# Side-chain replacements in a minibinder for a (2Fe-2S) ferredoxin domain

The target was a (2Fe-2S) ferredoxin domain-containing protein from Spirochaetales incertae sedis.

Target sequence: MVNVSVCLGSSCHVRGAKDIVAMLQKAIADNGLENDVELSGSICLGKCSSGGVNMKVNDEIVTGITRESFPQFFTEKILRQAKQ

Starting minibinder: GPNGILSPEEEREGLRILYEALGLDPSEATIENAARNAEEYYERFKKVVEKVEDPEKRRILEEYLFVWPVARHLGFSSRALAKILVQAALVLQ

Backbone model:
């Protein structure tokens, strides 16, 4: 099980979160990972950057994810772990 | 932890605290029951937070009350919405 928590707190740049959450949901479905990835939301733990979405993937904090960086992030941090 | 990923022990404890705070029977406290009632529990939990006097706890709880409707708007499952409340309940103790 890969646990993915998306930062949705008021101090974060939540304006990009809609697109990133939609991309996450689609990528999970397209790869048949609905039973291998659990998606959740969280408050911000004090790491904010402009133009990106922060997350936690299991024990790893991943910062500043954008539409442009999403495909590489998903492959390297979610898909590879889910297929292990 | 309050970082969005609950251990099984945290989930059980947070569910108990949530149900007690809402005046519900803790023996009914499952994530499945909380998911079925996520919107009602959110509305009632707002009233619980209004009574919290500790300023640091209140600030953190108000962030959870902000996150919940954002997550709902973004299409998170009822299970995920319930877990936000469970995380918040752990702050009450």
């Amino acid at each position: 099980m890969v646990n993915v928590s998306v930062c949705l707190g008021s101090s974060c740049h939540v304006r990009g979160a809609k697109d990133i959450v939609a991309m996450l949901q689609k990528a999970i479905a397209d790869n048949g990972l609905e039973n291998d990835v659990e998606l959740s939301g969280s408050i911000c733990l004090g790491k904010c950057s402009s133009g990106g979405v922060n997350m936690k993937v299991n024990d790893e904090i991943v910062t500043g994810i954008t539409r442009e960086s999403f495909p590489q992030f998903f492959t390297e941090k979610i898909l590879r772990q889910a297929k292990q | 932890g309050p970082n969005g990923i609950l251990s099984p022990e945290e989930e059980r404890e947070g569910l108990r605290i949530l149900y007690e705070a809402l005046g519900l029977d803790p023996s009914e406290a499952t994530i499945e029951n909380a998911a079925r009632n996520a919107e009602e529990y959110y509305e009632r939990f707002k009233k619980v937070v209004e009574k919290v006097e500790d300023p640091e706890k209140r600030r953190i709880l108000e962030e959870y009350l902000f996150v919940w409707p954002v997550a709902r708007h973004l299409g998170f499952s009822s299970r995920a919405l319930a877990k936000i409340l469970v995380q918040a309940a752990l702050v009450l103790q």

All structures and binding effects here were predicted by a model, and experiments might show something different.

1. All told, the variant with E63->P and G75->H was predicted to bind far more weakly than the working design, at this point the starting sequence. E63, in the binder's third helix, had hydrogen-bonded to the side chain and backbone of target S10 and rested against I43. Loop residue G75 had only grazed target Q25. The variant could not be placed reliably and was dropped. Proline can neither reproduce those bonds nor sit comfortably within a helix, although the histidine may have contributed too.

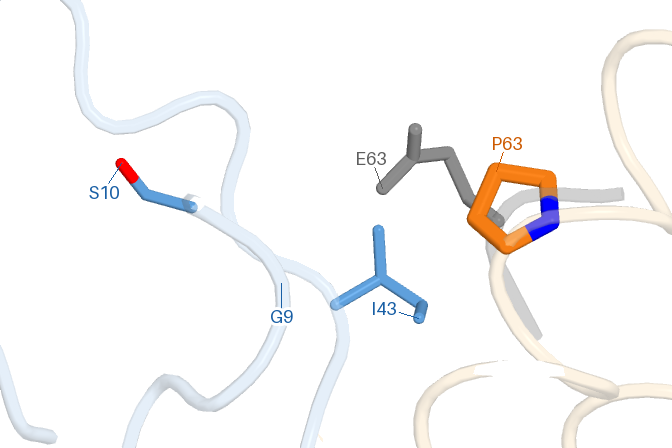
E63->P beside target G9, S10 and I43, with the old side chain gray, the new one orange and target residues blue. Here and below, any dashes link polar atoms that lie close in one sampled model; the description keeps to bonds found in a majority of the models.

2. The variant with V67->A and L74->Q, both in helix 3, looked like a better binder in the model and became the working design. A67 kept the valine's contact with target L8 but gave up S42 and I43. Q74 left target L8, stayed against K18 and V21, and hydrogen-bonded to the K18 backbone, while its own backbone bonded to Q25. Elsewhere, binder I60 and Q87 gained contacts with target L45 and S42, and binder G4 and V70 lost theirs with S40 and L8. Glutamine plausibly suited this partly polar spot, but neither replacement was tested alone.

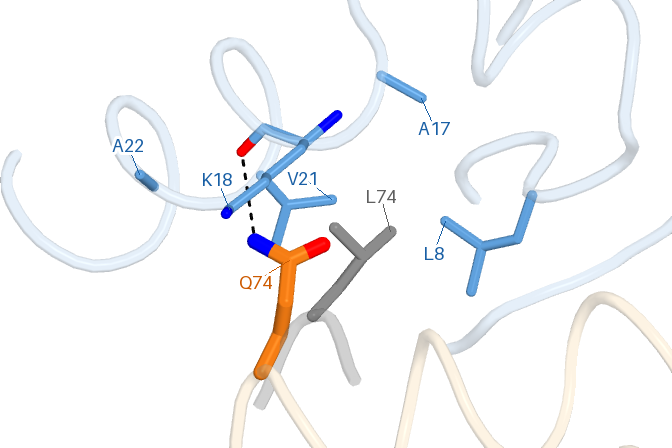
L74->Q among target L8, A17, K18, V21 and A22.

3. With E62->R, the variant was predicted to roughly match the working design, and it was not kept. Neither side chain at this helix 3 position made a lasting contact with the target, which probably explains why reversing the charge mattered so little. A backbone hydrogen bond from binder N3 to target S5 disappeared without evident cost.

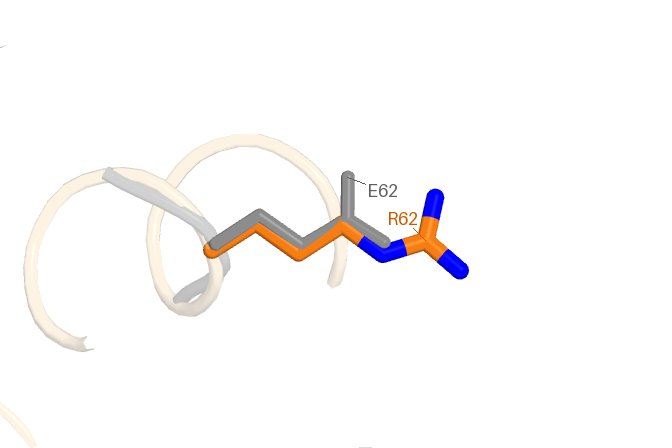
E62->R, with no target residue near enough to be drawn.

4. Overall, the Y64->N variant was expected to bind much more weakly and was discarded. The helix 3 tyrosine had lain against target I43, and with asparagine the model found no convincing arrangement of the complex. A small polar amide is a poor substitute for an aromatic ring beside an isoleucine, so lost hydrophobic cover was the likely cause.

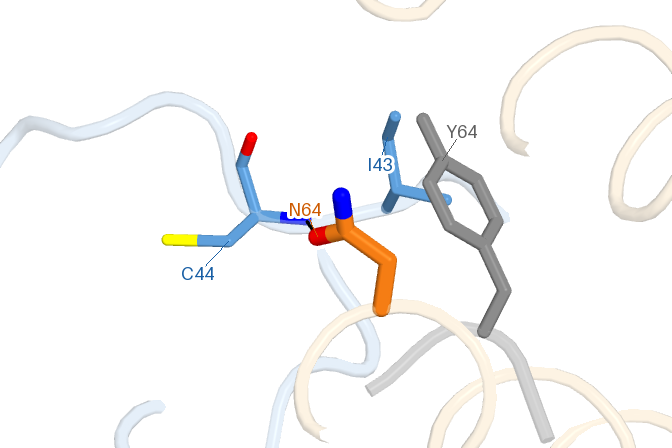
Y64->N next to target I43 and C44.

5. The A71->L variant came out of the prediction as a far worse binder, and alanine stayed. In helix 3, A71 had just brushed target L8. A longer hydrophobic side chain might seem a way to build on that contact, yet no dependable binding mode emerged. The helix probably approached the target too closely here to accept extra bulk.

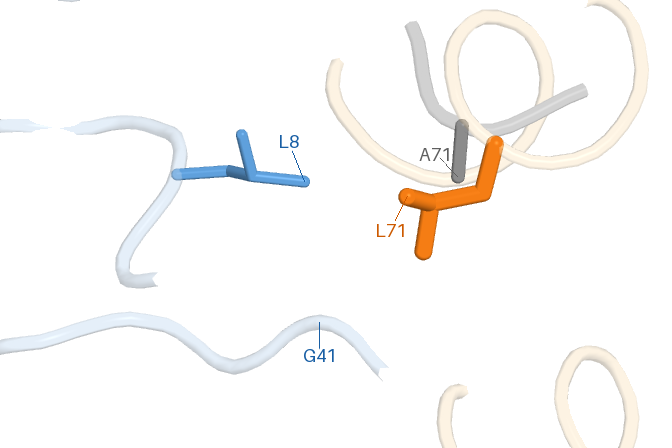
A71->L near target L8 and G41.

6. Making E63->M and I84->V left the working design the better predicted binder by a wide margin. M63 lay against target I43 and L45 but lacked the glutamate's hydrogen bonds to S10. In helix 4, the shorter V84 hardly reached target G41, which isoleucine had covered. Binder V70 regained target L8 as binder F76 lost it. Both replacements at position 63 had now removed the S10 bonds and fared badly, suggesting that those bonds mattered, though each came with a second change.

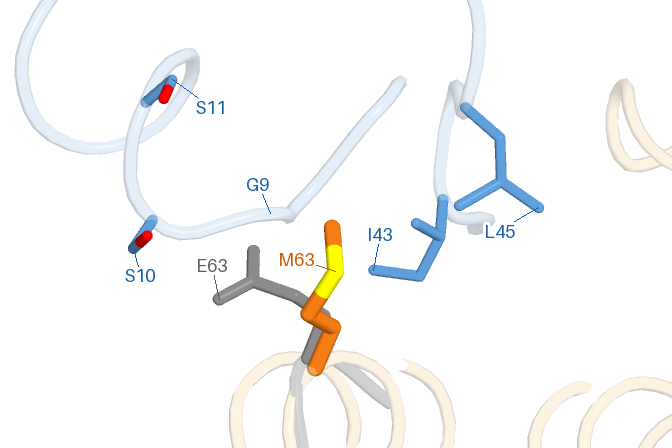
E63->M with target G9, S10, S11, I43 and L45.

7. Taken together, I5->L and Q87->H weakened predicted binding, and neither was kept. In the binder's N-terminal loop, L5 touched the same target residues as isoleucine had: N3, S5, K56 and N58. In helix 4, Q87 had hydrogen-bonded to the backbone of target G41 and leaned on S42, whereas H87 held no persistent contact. That made the histidine the likelier culprit, perhaps because its rigid ring could not reach as the flexible amide had.

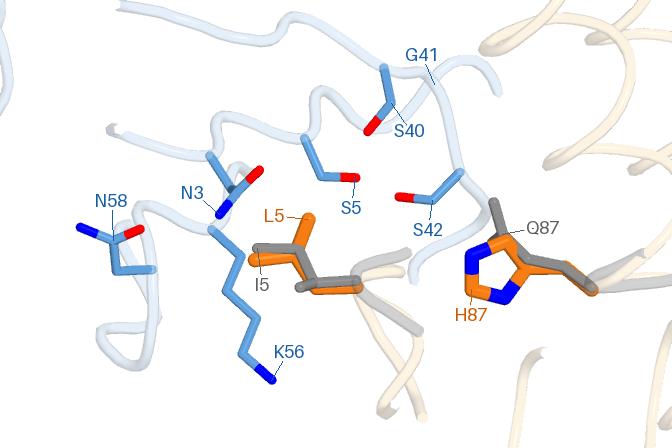
I5->L and Q87->H with target N3, S5, S40, G41, S42, K56 and N58.

8. The I5->N variant appeared a better binder in the model and became the working design. Where isoleucine had simply rested on the target, asparagine hydrogen-bonded to the backbones of target N3, K56 and N58 and still lay against N3. Binder A80 also settled against target S40, while binder N3 lost its backbone bond to target S5. An amide both donates and accepts hydrogen bonds, which apparently suited this exposed stretch of backbone better than a hydrocarbon did.

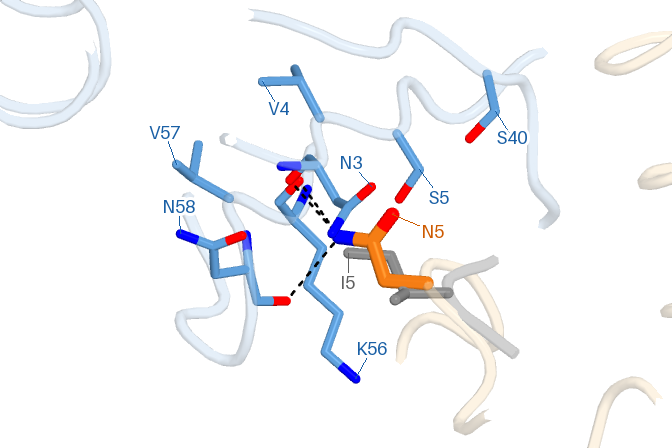
I5->N among target N3, V4, S5, K56, V57 and N58.

9. Introducing N5->G and A71->Y gave a variant predicted to fall far behind the working design, which was retained. G5 lost the asparagine's hydrogen bonds and only skimmed target K56. Y71 looked productive, bonding to the backbones of target V6, L8 and S42 and pressing against L8 and G41. However, binder E63 came off target I43 and binder F76 off L8, although V70 reached L8 again. The ring may have displaced its neighbours, consistent with crowding at position 71, but the glycine could also account for the decline.

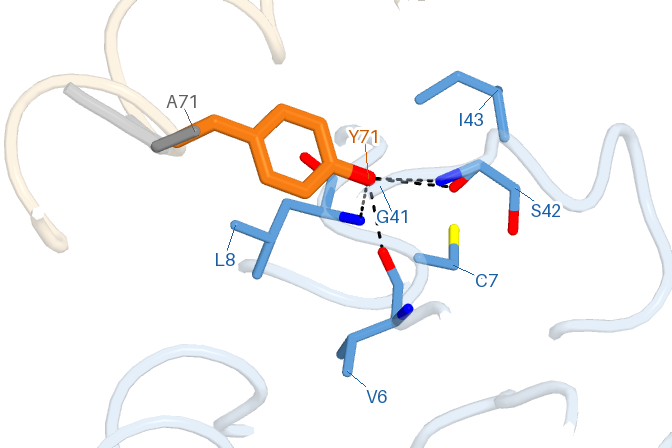
A71->Y beside target V6, C7, L8, G41, S42 and I43.

10. On balance, the N5->T variant was computed to bind more weakly and was set aside. Threonine touched target K56 but made none of the asparagine's bonds to the target backbone, and binder A80 lost its contact with target S40. Polarity alone was evidently not enough, and the position seemed to need the reach and geometry of the amide.

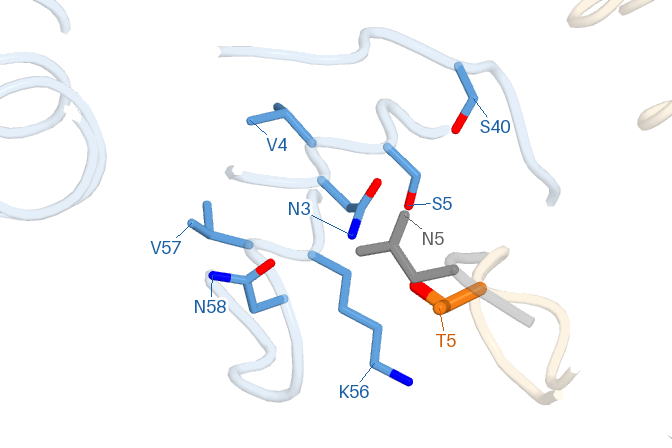
N5->T among target N3, V4, S5, K56, V57 and N58.

11. The I84->Y variant looked like a worse binder in the prediction, so isoleucine stayed. I84 had covered only target G41, while tyrosine spread across L8, G41, S42 and I43 and hydrogen-bonded to the S42 backbone. Meanwhile, binder Q74 lost its bond to the target K18 backbone, and binder Q87 lost its contact with S42. The larger side chain seems to have gained its contacts at the expense of more useful ones.

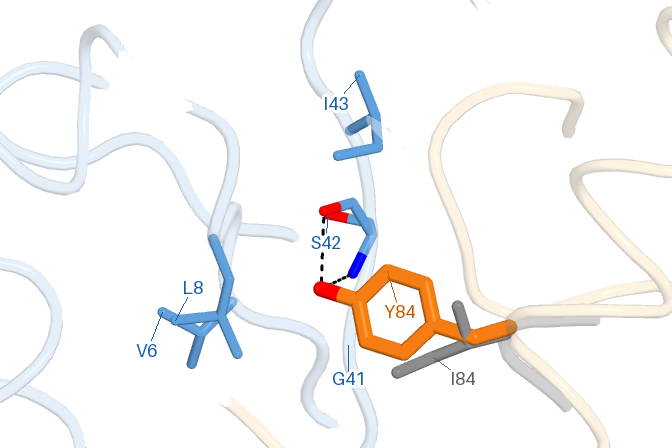
I84->Y with target V6, L8, G41, S42 and I43.

12. With Q87->V, the variant was predicted to be far outperformed by the working design and was dropped. Valine, short and unable to hydrogen-bond through its side chain, kept neither the bond to the target G41 backbone nor the contact with S42. Binder A80 and I84 also came away from target S40 and G41, and binder N5 lost its bond to the K56 backbone. This single replacement suggested that Q87 helped hold helix 4 against the target strand.

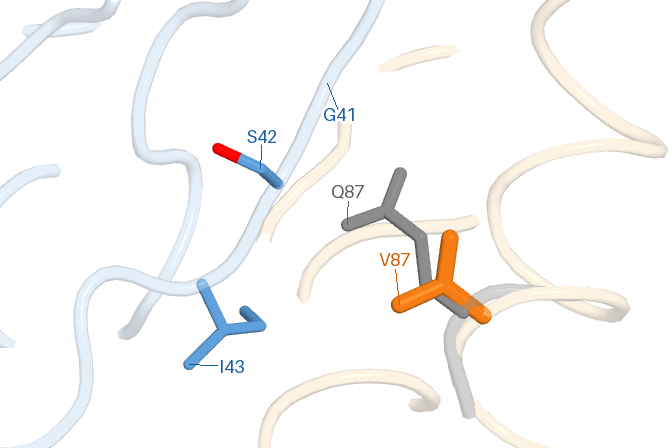
Q87->V next to target G41, S42 and I43.

13. In sum, the variant with Q74->R and R79->I had weaker predicted binding and was not adopted. R74 stayed on target V21 and added a side-chain hydrogen bond to Q25, but lost the interactions with K18, a like-charged neighbour. In helix 4, I79 could not replace the arginine's salt bridge with target E38 and scarcely met that residue. Either loss could have explained the result.

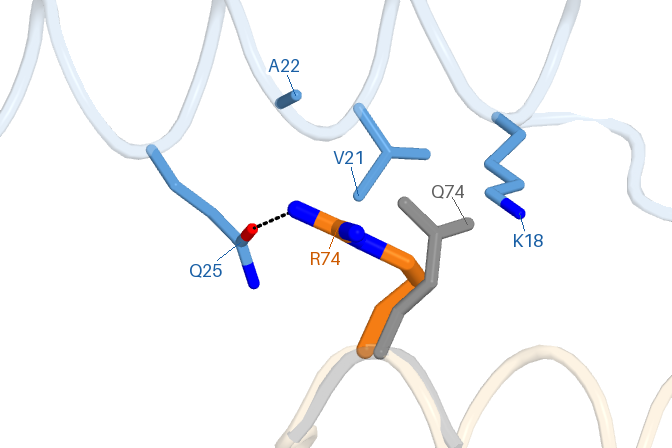
Q74->R near target K18, V21, A22 and Q25.

14. The variant with Y64->D and Q87->S was modelled as a much worse binder and was discarded. It had no trustworthy docked position. Aspartate put a charge where the ring had covered target I43, and serine was probably too short for the glutamine's bond to the target G41 backbone. Both positions had already proved sensitive to single replacements, so both may have contributed.

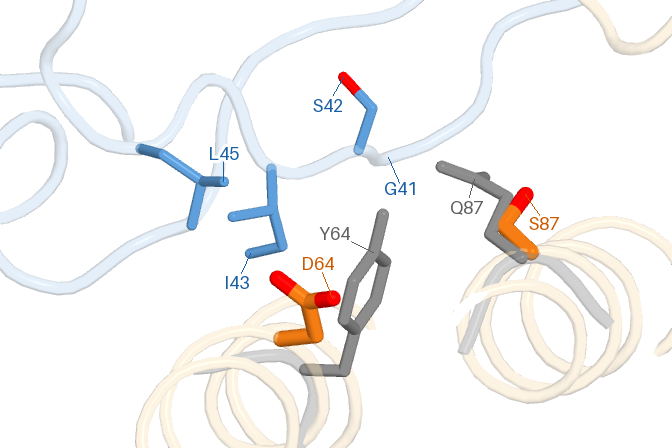
Q87->S and Y64->D, laid onto the earlier design's pose, with target G41, S42, I43 and L45.

15. Combining P2->E and A67->Y left the working design far ahead in predicted binding, and it stayed unchanged. P2, in the N-terminal loop, had nestled against target C44 and I61, and A67 against target L8. The model could not settle on a complex for the variant. Tyrosine may have been too large for a site that accepted valine and alanine, while glutamate traded a nonpolar ring for a charge, and the two effects could not be separated.

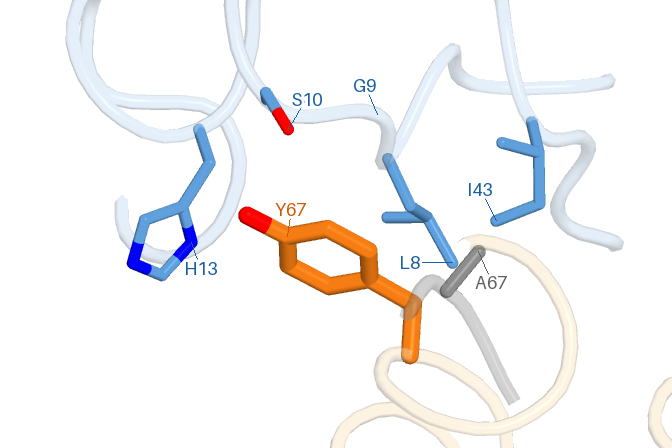
A67->Y among target L8, G9, S10, H13 and I43.

16. All told, the variant with V70->L and F76->I was expected to bind more weakly and was not kept. In helix 3, L70 made fuller contact with target H13 than valine had. In the following loop, however, F76 had spanned target L8, V21, L39 and S40, and I76 retained only S40. Uncovering that largely hydrophobic patch probably outweighed anything the leucine added.

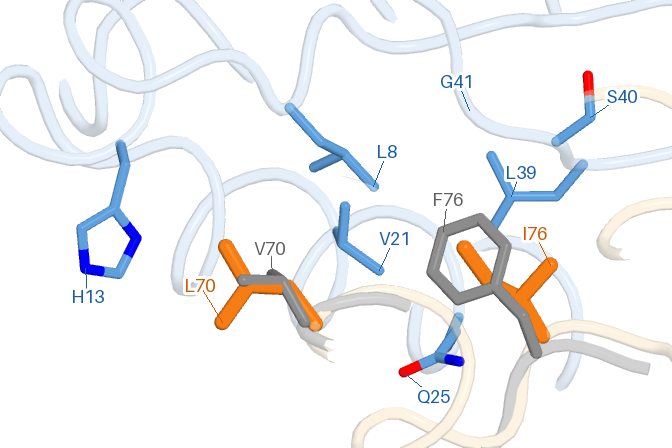
F76->I and V70->L with target L8, H13, V21, L39 and S40.

17. The variant with G1->P and N3->S looked like a better binder in the model and became the working design. Binder G1 had made no stable contact, and binder N3 had only grazed target S42 and I43. P1 now formed a backbone-to-backbone hydrogen bond with target L45. S3 bonded to the target I43 backbone through both its own backbone and its hydroxyl, and lay against L45. Binder P2 also gained target M55, and binder N5 a bond to target S5. A stiffer terminus and a smaller polar side chain may have let the two backbones pair, though the credit belonged to the replacements jointly.

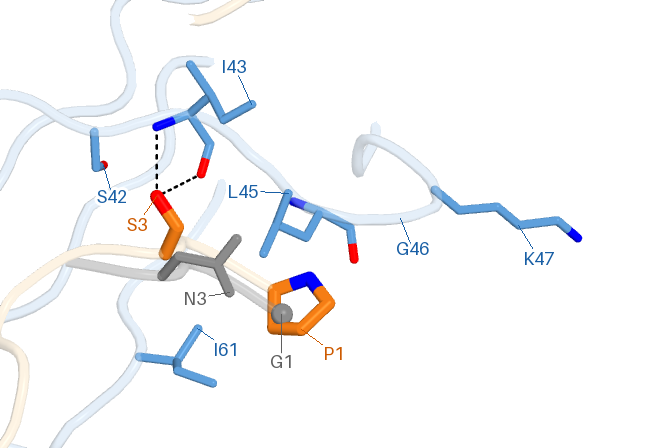
G1->P and N3->S beside target S42, I43, L45, G46, K47 and I61.

That variant was the best design overall, carrying G1->P, N3->S, I5->N, V67->A and L74->Q. It was predicted to bind far better than the starting design, and its interface was modelled with confidence.

Final minibinder: PPSGNLSPEEEREGLRILYEALGLDPSEATIENAARNAEEYYERFKKVVEKVEDPEKRRILEEYLFAWPVARHQGFSSRALAKILVQAALVLQ

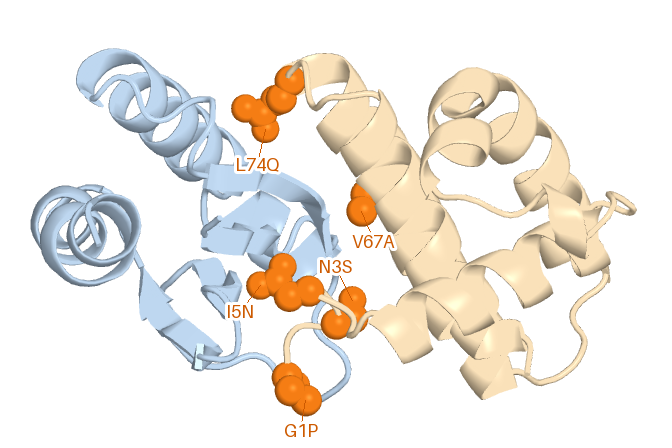
The final complex, with the target pale blue, the binder pale orange and side chains that differ from the start as orange spheres.

For this target, the predictions favored short or amide-bearing polar side chains where its backbone was exposed. The clearest cases were binder N5, bonding to target N3, K56 and N58, and binder Q87, bonding to G41. Binder P1 and S3 along target L45 and I43, Q74 at K18, and E63 at S10 fitted the same picture, although they were tested only in paired replacements.

The nonpolar patches were best served by aromatic rings, with binder Y64 on target I43 and, less directly established, F76 over L8, V21 and L39. Small residues were favored at binder positions 67 and 71 facing target L8, and a medium-sized isoleucine at 84 over G41. Binder R79 and K83 supplied positive charge to target E38, though neither was tested alone.

The predictions argued against small polar residues at binder position 64, giving up the hydrogen bonds at 5, 63 or 87, and adding bulk at 67, 71 or 84, even when the larger side chain made more contacts of its own.